Side-chain replacements in a minibinder against UPF0102 protein VCB98_03360

The target is UPF0102 protein VCB98_03360.

Target sequence: MSRERGKAAETFAEQWLAQKGLQPLERNLHLAGAELDLVMLDGDTVVFVEVRHRQQDDYGDGIETVSRRKRRLMARAAECFMATRGPDRDGRFDLIAIDGSLESPRIDWLPDAFDLDDI

Starting binder: MELIFSYRGRSVEELIEAAEEIREEILEELREELRRGRISERELRRFERKFSWLIRLIRSMNVPGELKIERRGSEIYIYHRGFRISLRLRRRR

Computed backbone of the complex, before any changes:
Amino acid sequence: MSRERGKAAETFAEQWLAQKGLQPLERNLHLAGAELDLVMLDGDTVVFVEVRHRQQDDYGDGIETVSRRKRRLMARAAECFMATRGPDRDGRFDLIAIDGSLESPRIDWLPDAFDLDDI
Amino acid sequence: MELIFSYRGRSVEELIEAAEEIREEILEELREELRRGRISERELRRFERKFSWLIRLIRSMNVPGELKIERRGSEIYIYHRGFRISLRLRRRR
Repeated sequence: MSRERGKAAETFAEQWLAQKGLQPLERNLHLAGAELDLVMLDGDTVVFVEVRHRQQDDYGDGIETVSRRKRRLMARAAECFMATRGPDRDGRFDLIAIDGSLESPRIDWLPDAFDLDDI
Repeated sequence: MELIFSYRGRSVEELIEAAEEIREEILEELREELRRGRISERELRRFERKFSWLIRLIRSMNVPGELKIERRGSEIYIYHRGFRISLRLRRRR
């Protein structure tokens, strides 16, 4: 059931970001040996979004992170995507952490969570 | 260094004005840290870019209310209307 719960969280995050003005492009994209949870557009910038669903009652005490290995996998997939779908656009990586149930969530948005230069 | 700021605006314009005042206060502290070699120019520009993000978000939401900003070292947390935006000024290893 965690796979279906993860997809529900990804759907929620996509809709929430869309309400903030981002345009959905892709979901669950398998590319270059990695899965990109969400691909969205913010103006001319392609945004690759990692979604985390945490079963806690409040925001975490610190900022959520993505492991170095995961960042490298995401960057490789993003590079492939940009070469075919956005060669003249900028790219960025965001993280959405959702705490609690999806009916009553707390959302922690980390825009620009890491750069390609820091990988 | 910790900073806690809370502001309740009747309009989005008031929230943006309050956020800009907080921005300048944080920038003053960051410029001093830059002079002392505790952060880099890149880290300062990262803050500026991410704070511009906050301003754009507040404007696009067009919802007044409480804005709370906490700074804990290199981490900034912004709370508004039941969500949080988390900003990191420096990379973690």

All structures and binding changes here are computed predictions, not lab measurements.

The first mutant changes binder tryptophan 53 to leucine, methionine 61 to valine and arginine 84 to isoleucine. Trp53 lies against target Arg92, Trp109 and Pro111, and Met61 grazes target Lys20. Arg84, on strand 4, pairs its backbone with target Ile107 and Trp109, while its side chain meets target Tyr59 and salt-bridges to Asp108. Affinity is estimated to be lower than that of the parent, the best design so far. No reliable bound structure emerges; losing the salt bridge is one possible cause.

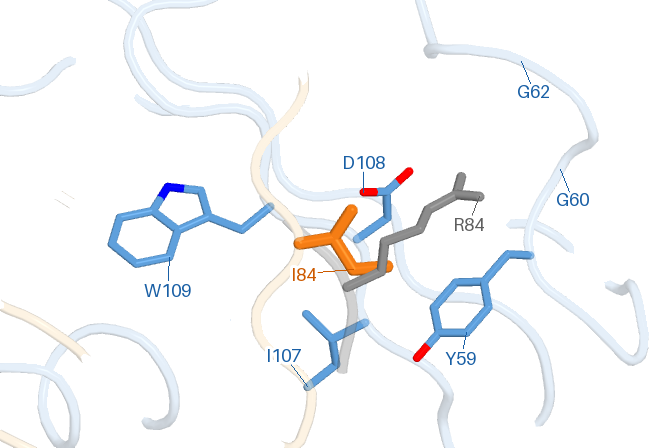
Arginine 84 to isoleucine, overlaid on the parent's pose near target Tyr59 and Asp108, with the old side chain gray, the new orange and target residues blue. The close-ups each come from a single predicted structure, whose polar contacts are dashed; only those that persist from model to model count as bonds in the text.

Next come arginine 56 to leucine, removing helix 2's salt bridge to target Asp42, and arginine 84 to glutamate. With these introduced, predicted binding weakens and the pose becomes uncertain. Glu84 would face target Asp108 with a like charge, though either replacement could be responsible.

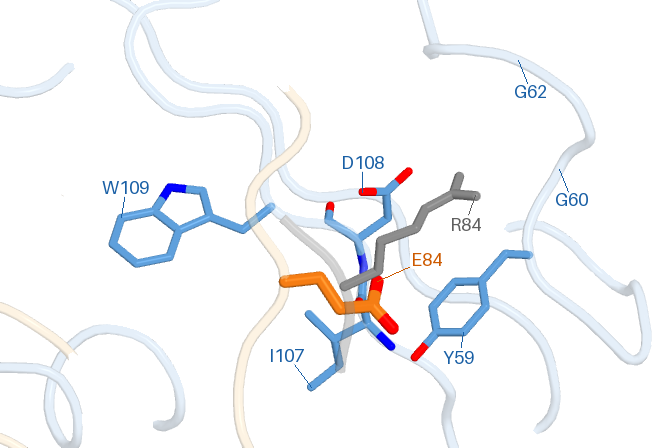
Arginine 84 to glutamate, overlaid on the parent's pose beside target Tyr59 and Asp108.

Another mutant combines lysine 50 to alanine, leucine 57 to alanine and glycine 82 to aspartate. Lys50 hydrogen-bonds to target Asp112's backbone, Leu57 touches target Lys20 and Trp109, and loop residue Gly82 makes a backbone bond to target Tyr59. The predicted interface is far better, and this becomes the parent. Ala50 brushes target Pro111, Ala57 retains Lys20, and Asp82 adds a backbone pairing with target Ile107. Smaller helix residues and longer strand pairing may both help.

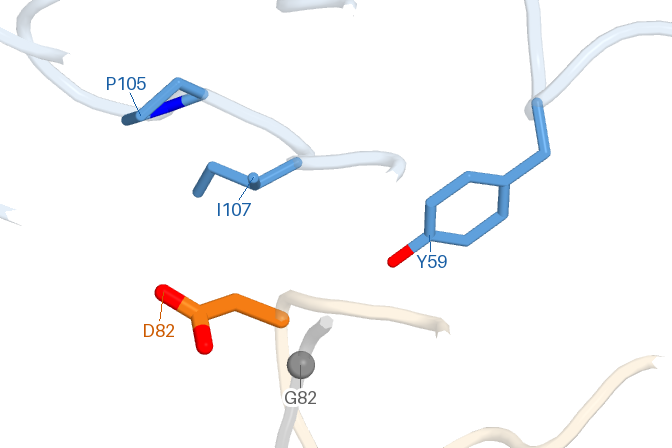
Glycine 82 to aspartate, with target Tyr59, Pro105 and Ile107.

Methionine 61 to serine, near target Lys20, is paired with serine 86 to methionine. Ser86, on strand 4, touches target Ile63 and Leu110 and hydrogen-bonds to Asp108. This sequence is predicted to bind more loosely. Ser61 makes no lasting contact. Met86 keeps its backbone pairing with target Trp109 but cannot replace the hydroxyl's bond, and binder Tyr79 and Asp82 lose contacts, suggesting that the extra bulk shifts the sheet.

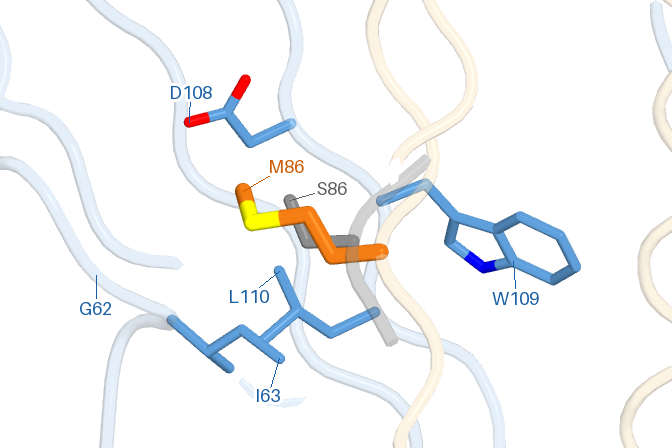
Serine 86 to methionine, among target Ile63, Asp108 and Leu110.

Methionine 61 to serine returns with arginine 90 to glutamate, at a loop position without a stable target contact. Estimated affinity is close to the parent's, so the parent stays. Neither new residue engages the target, which points to Met86 as the likelier problem in the previous mutant.

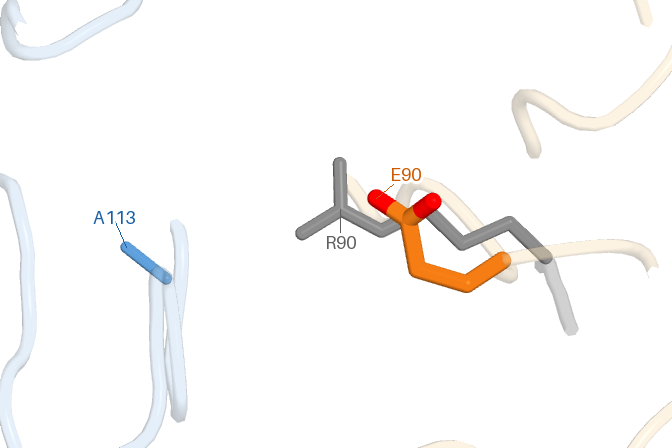
Arginine 90 to glutamate, with target Ala113.

Methionine 61 to serine and serine 86 to methionine are now joined by arginine 81 to glutamate, in a loop that skims target Tyr59. Once these are in, the binder is expected to be weaker. Glu81 makes no lasting contact, the hydrogen bond from position 86 to target Asp108 goes again, and binder Tyr79 again leaves target Tyr59.

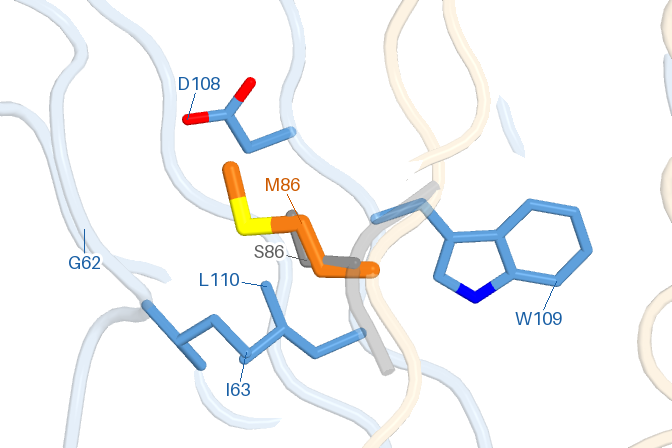
Serine 86 to methionine, beside target Asp108 and Trp109.

The next mutant has tryptophan 53 to proline, glutamate 75 to serine and serine 86 to methionine. Trp53 currently touches target Lys20 and Trp109, while Glu75, on strand 3, touches target Ile63, as does Ser86. The modelled interface is far worse. Pro53 contacts target Trp109 and Pro111, but Ser75 loses Ile63. Proline lacks the amide hydrogen a helix needs, so it plausibly compounds the trouble with Met86.

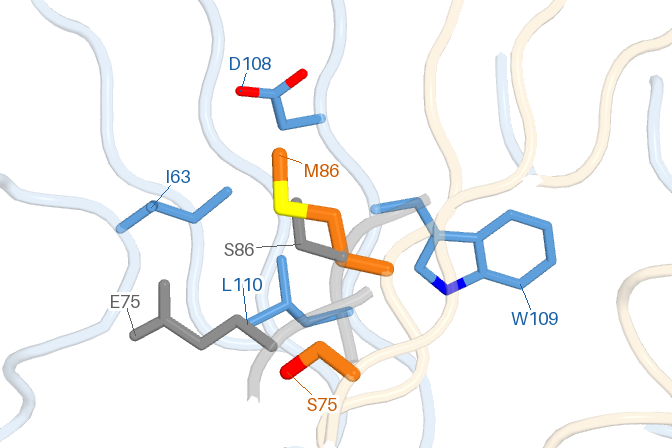
Serine 86 to methionine and glutamate 75 to serine, with target Ile63 and Asp108.

Alanine 57 to isoleucine, arginine 84 to asparagine and arginine 88 to lysine alter residues touching target Lys20, Asp108 and Ile63, respectively. The sequence is predicted to bind far more loosely, with no dependable pose. Short, neutral asparagine cannot form Arg84's salt bridge, and isoleucine may crowd the helix face.

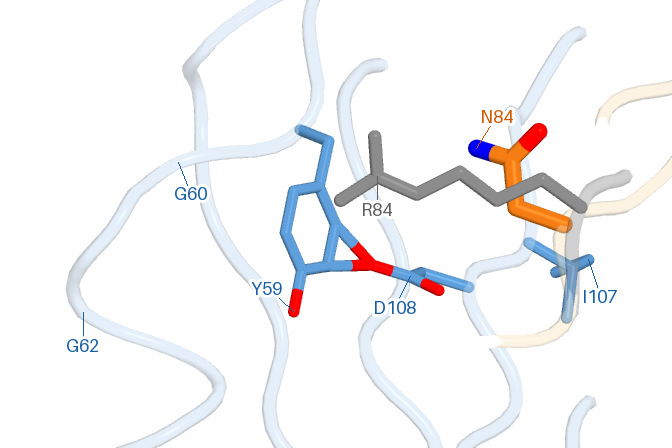
Arginine 84 to asparagine, near target Tyr59, Gly62 and Asp108.

Then come methionine 1 to glutamate, tryptophan 53 to alanine and methionine 61 to serine. Met1 has no stable target contact, Trp53 touches target Lys20 and Trp109, and Met61 grazes Lys20. Affinity is estimated to be higher, and all three are carried forward. Ala53 still touches Trp109, and binder Arg49 gains contact with target Asp112. Glu1 and Ser61 stay out of the interface, so a closer-fitting helix is a reasonable but unproven explanation.

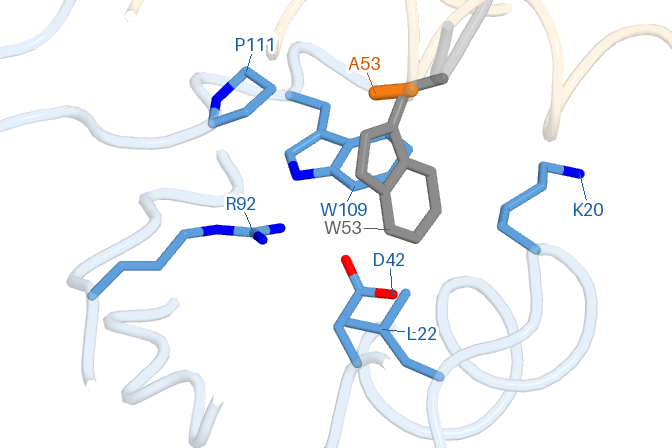
Tryptophan 53 to alanine, with target Lys20, Arg92, Trp109 and Pro111.

Lysine 68 to phenylalanine accompanies aspartate 82 to asparagine and serine 86 to proline. Lys68 is outside the interface, while Asp82 and Ser86 pair with the backbone of target Ile107 and Trp109, respectively. With these introduced, predicted binding is much weaker and the binder cannot be placed reliably. Proline cannot donate a backbone hydrogen bond, so it probably disrupts the strand pairing.

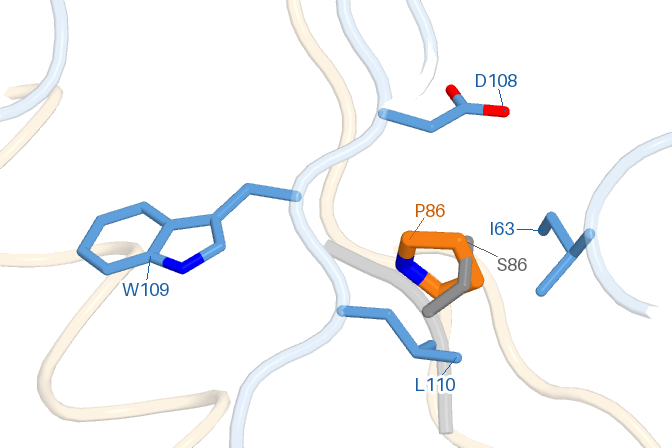
Serine 86 to proline, opposite target Asp108, Trp109 and Leu110.

Alanine 53 to leucine, aspartate 82 to valine and arginine 84 to phenylalanine change residues meeting target Trp109, Ile107 and Asp108, respectively. The computed interface is far worse, leaving no trustworthy pose. Phenylalanine might stack on target Tyr59, but it offers neither Arg84's charge nor its side-chain hydrogen bonds. The other replacements may contribute too.

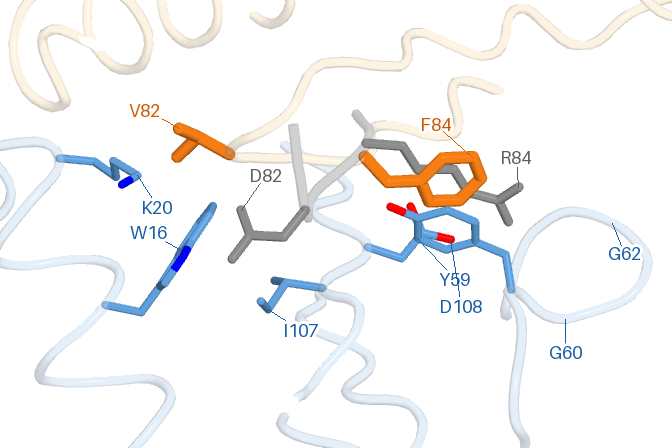
Arginine 84 to phenylalanine and aspartate 82 to valine, overlaid on the parent's pose near target Tyr59, Ile107 and Asp108.

The following mutant carries serine 60 to threonine, tyrosine 77 to asparagine and arginine 88 to lysine. Ser60 meets target Gln19 and Lys20, Tyr77 rests on target Gly62 and Ile63, and Arg88 brushes target Ile63 and Thr65. It is expected to bind more loosely. Thr60 preserves its contacts, whereas Asn77 and Lys88 only graze Ile63, so losing the aromatic cover there may be the cost.

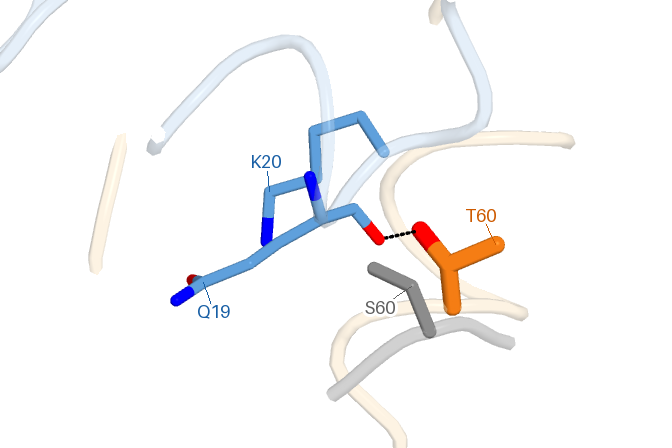
Serine 60 to threonine, beside target Gln19 and Lys20.

Arginine 42 to asparagine, tyrosine 79 to tryptophan and arginine 84 to tryptophan come together. Arg42 salt-bridges to target Asp115, and Tyr79 and Arg84 both touch target Tyr59. Estimated affinity is far lower, and the pose is unresolved. The arginines' charge pairing is gone, and the bulky indoles may compete for room around Tyr59.

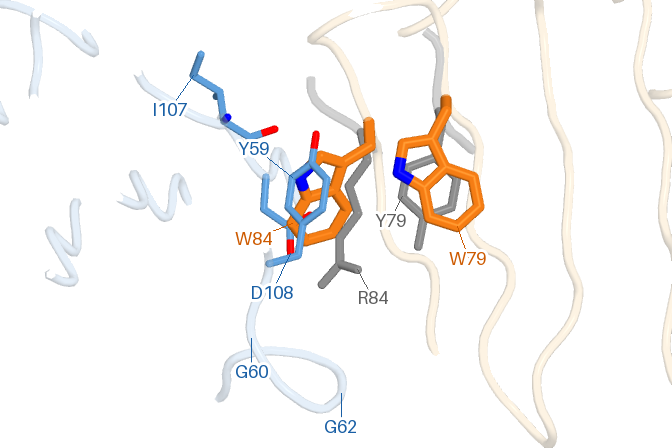
Arginine 84 and tyrosine 79 to tryptophan, overlaid on the parent's pose near target Tyr59 and Asp108.

Arginine 38 to glycine, in a loop outside the interface, is combined with glutamate 75 to arginine, where Glu75 touches target Ile63. With both introduced, the binder is predicted to be tighter and becomes the parent. Arg75 forms salt bridges with target Asp61 and Glu64, while Gly38 makes no contact. Turning a negative charge positive beside this acidic patch is the likely reason, though it is not tested alone.

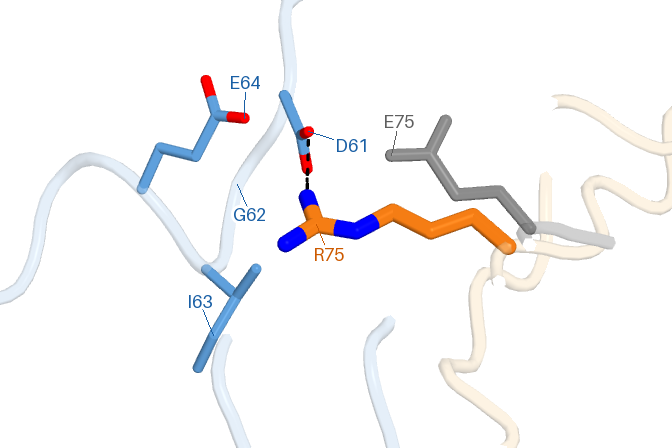
Glutamate 75 to arginine, with target Asp61, Ile63 and Glu64.

Next are arginine 49 to tyrosine, arginine 75 to lysine and tyrosine 77 to glutamate. Arg49 salt-bridges to target Asp112 near target Arg92, Arg75 bridges target Asp61 and Glu64, and Tyr77 skims Asp61. The predicted interface is worse. Tyr49 touches both old neighbors without the salt bridge, Lys75 holds only Glu64, and Glu77 loses contact. Poorer charge matching probably outweighs any relief of repulsion from Arg92.

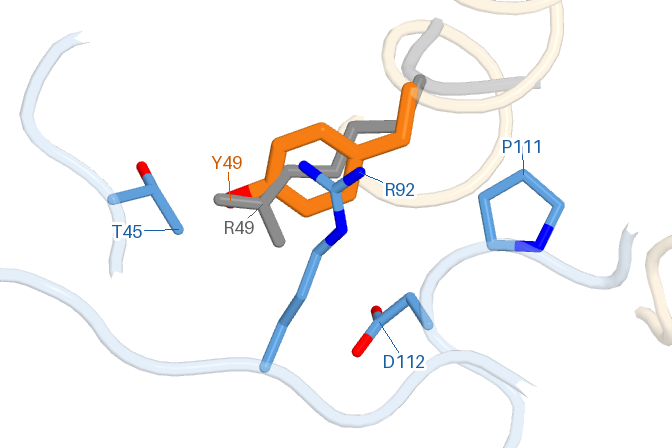
Arginine 49 to tyrosine, with target Arg92, Pro111 and Asp112.

Another mutant has arginine 42 to glutamate, alanine 50 to isoleucine and arginine 81 to serine. Arg42 now salt-bridges to target Asp112 and Asp115, while Ala50 and Arg81 lightly touch target Pro111 and Tyr59, respectively. This sequence is modelled to bind far more loosely. Ile50 sits against Pro111 and Ser81 still grazes Tyr59, but Glu42 disengages and binder Arg49 loses contacts. The acidic loop probably repels glutamate.

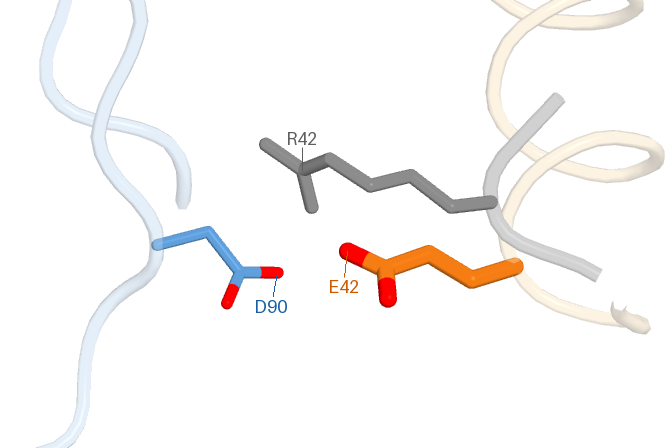
Arginine 42 to glutamate, with the old binder overlaid on the new pose and target Asp90 shown.

Proline 64 to arginine, at a loop position outside the interface, joins arginine 75 to asparagine and arginine 81 to glutamate. Arg75 holds target Asp61 and Glu64, and Arg81 brushes target Tyr59. Affinity is estimated to be lower. Asn75 just touches target Ile63, and the other new residues make no lasting contact, again suggesting that Arg75's salt bridges matter.

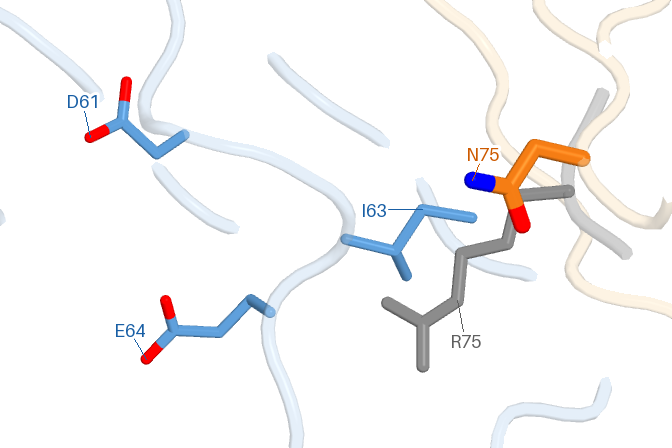
Arginine 75 to asparagine, with target Asp61, Ile63 and Glu64.

Asparagine 62 to aspartate, also outside the interface, is combined with serine 86 to methionine and arginine 90 to glutamate. Ser86 hydrogen-bonds to target Asp108, and in this parent Arg90 salt-bridges to target Asp118. With these in place, predicted binding is much weaker. Both interactions vanish, and binder Tyr79 and Arg84 lose contact with target Tyr59. Glu90 seemed harmless earlier, perhaps because Arg90 then had no partner.

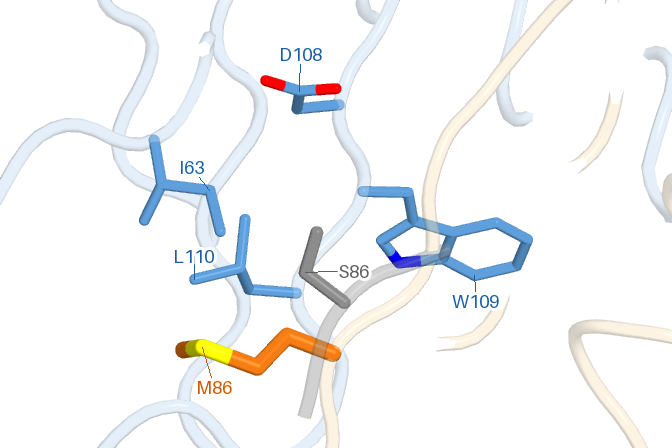
Serine 86 to methionine, with target Asp108, Trp109 and Leu110.

The best design overall is the mutant that introduced Gly38 and Arg75, which also inherits Glu1, Ala50, Ala53, Ala57, Ser61 and Asp82. It has a confidently modelled interface and is predicted to bind far better than the start.

Final binder: EELIFSYRGRSVEELIEAAEEIREEILEELREELRRGGISERELRRFERAFSALIRAIRSSNVPGELKIERRGSRIYIYHRDFRISLRLRRRR

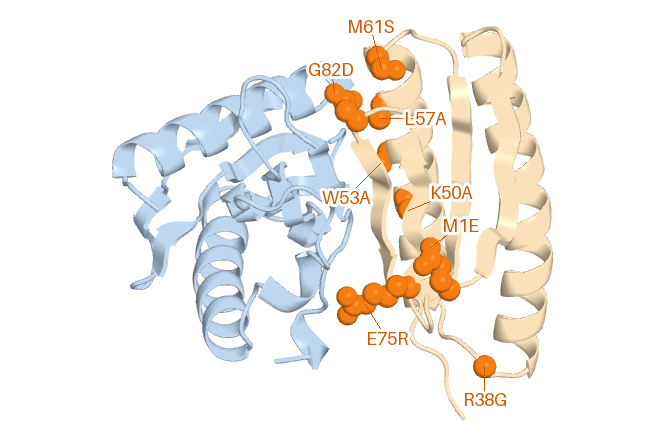
The final complex, with the target pale blue, the binder pale orange and side chains differing from the start as orange spheres.

The predictions favor a binder whose residues 82 to 86 pair with the target backbone at Ile107 and Trp109. Along that stretch they favor Arg84 and a small, polar Ser86 facing target Asp108; every mutant replacing either fares worse, although always alongside other changes. Binder Phe83 and Ile85 supply hydrophobic contact with target Trp16, Ile107, Trp109 and Pro111, and Tyr79 covers target Tyr59.

On helix 2, the predictions favor alanines at 50, 53 and 57, facing target Pro111, Trp109 and Lys20. Around this core, arginines match the target's acids: binder 42, 46 and 49 at Asp112 and Asp115, 56 at Asp42, 75 at Asp61 and Glu64, and 88 and 90 at Asp118. They disfavor neutral or acidic replacements for engaged arginines, methionine at 86, and proline within the contacting helix or paired strand.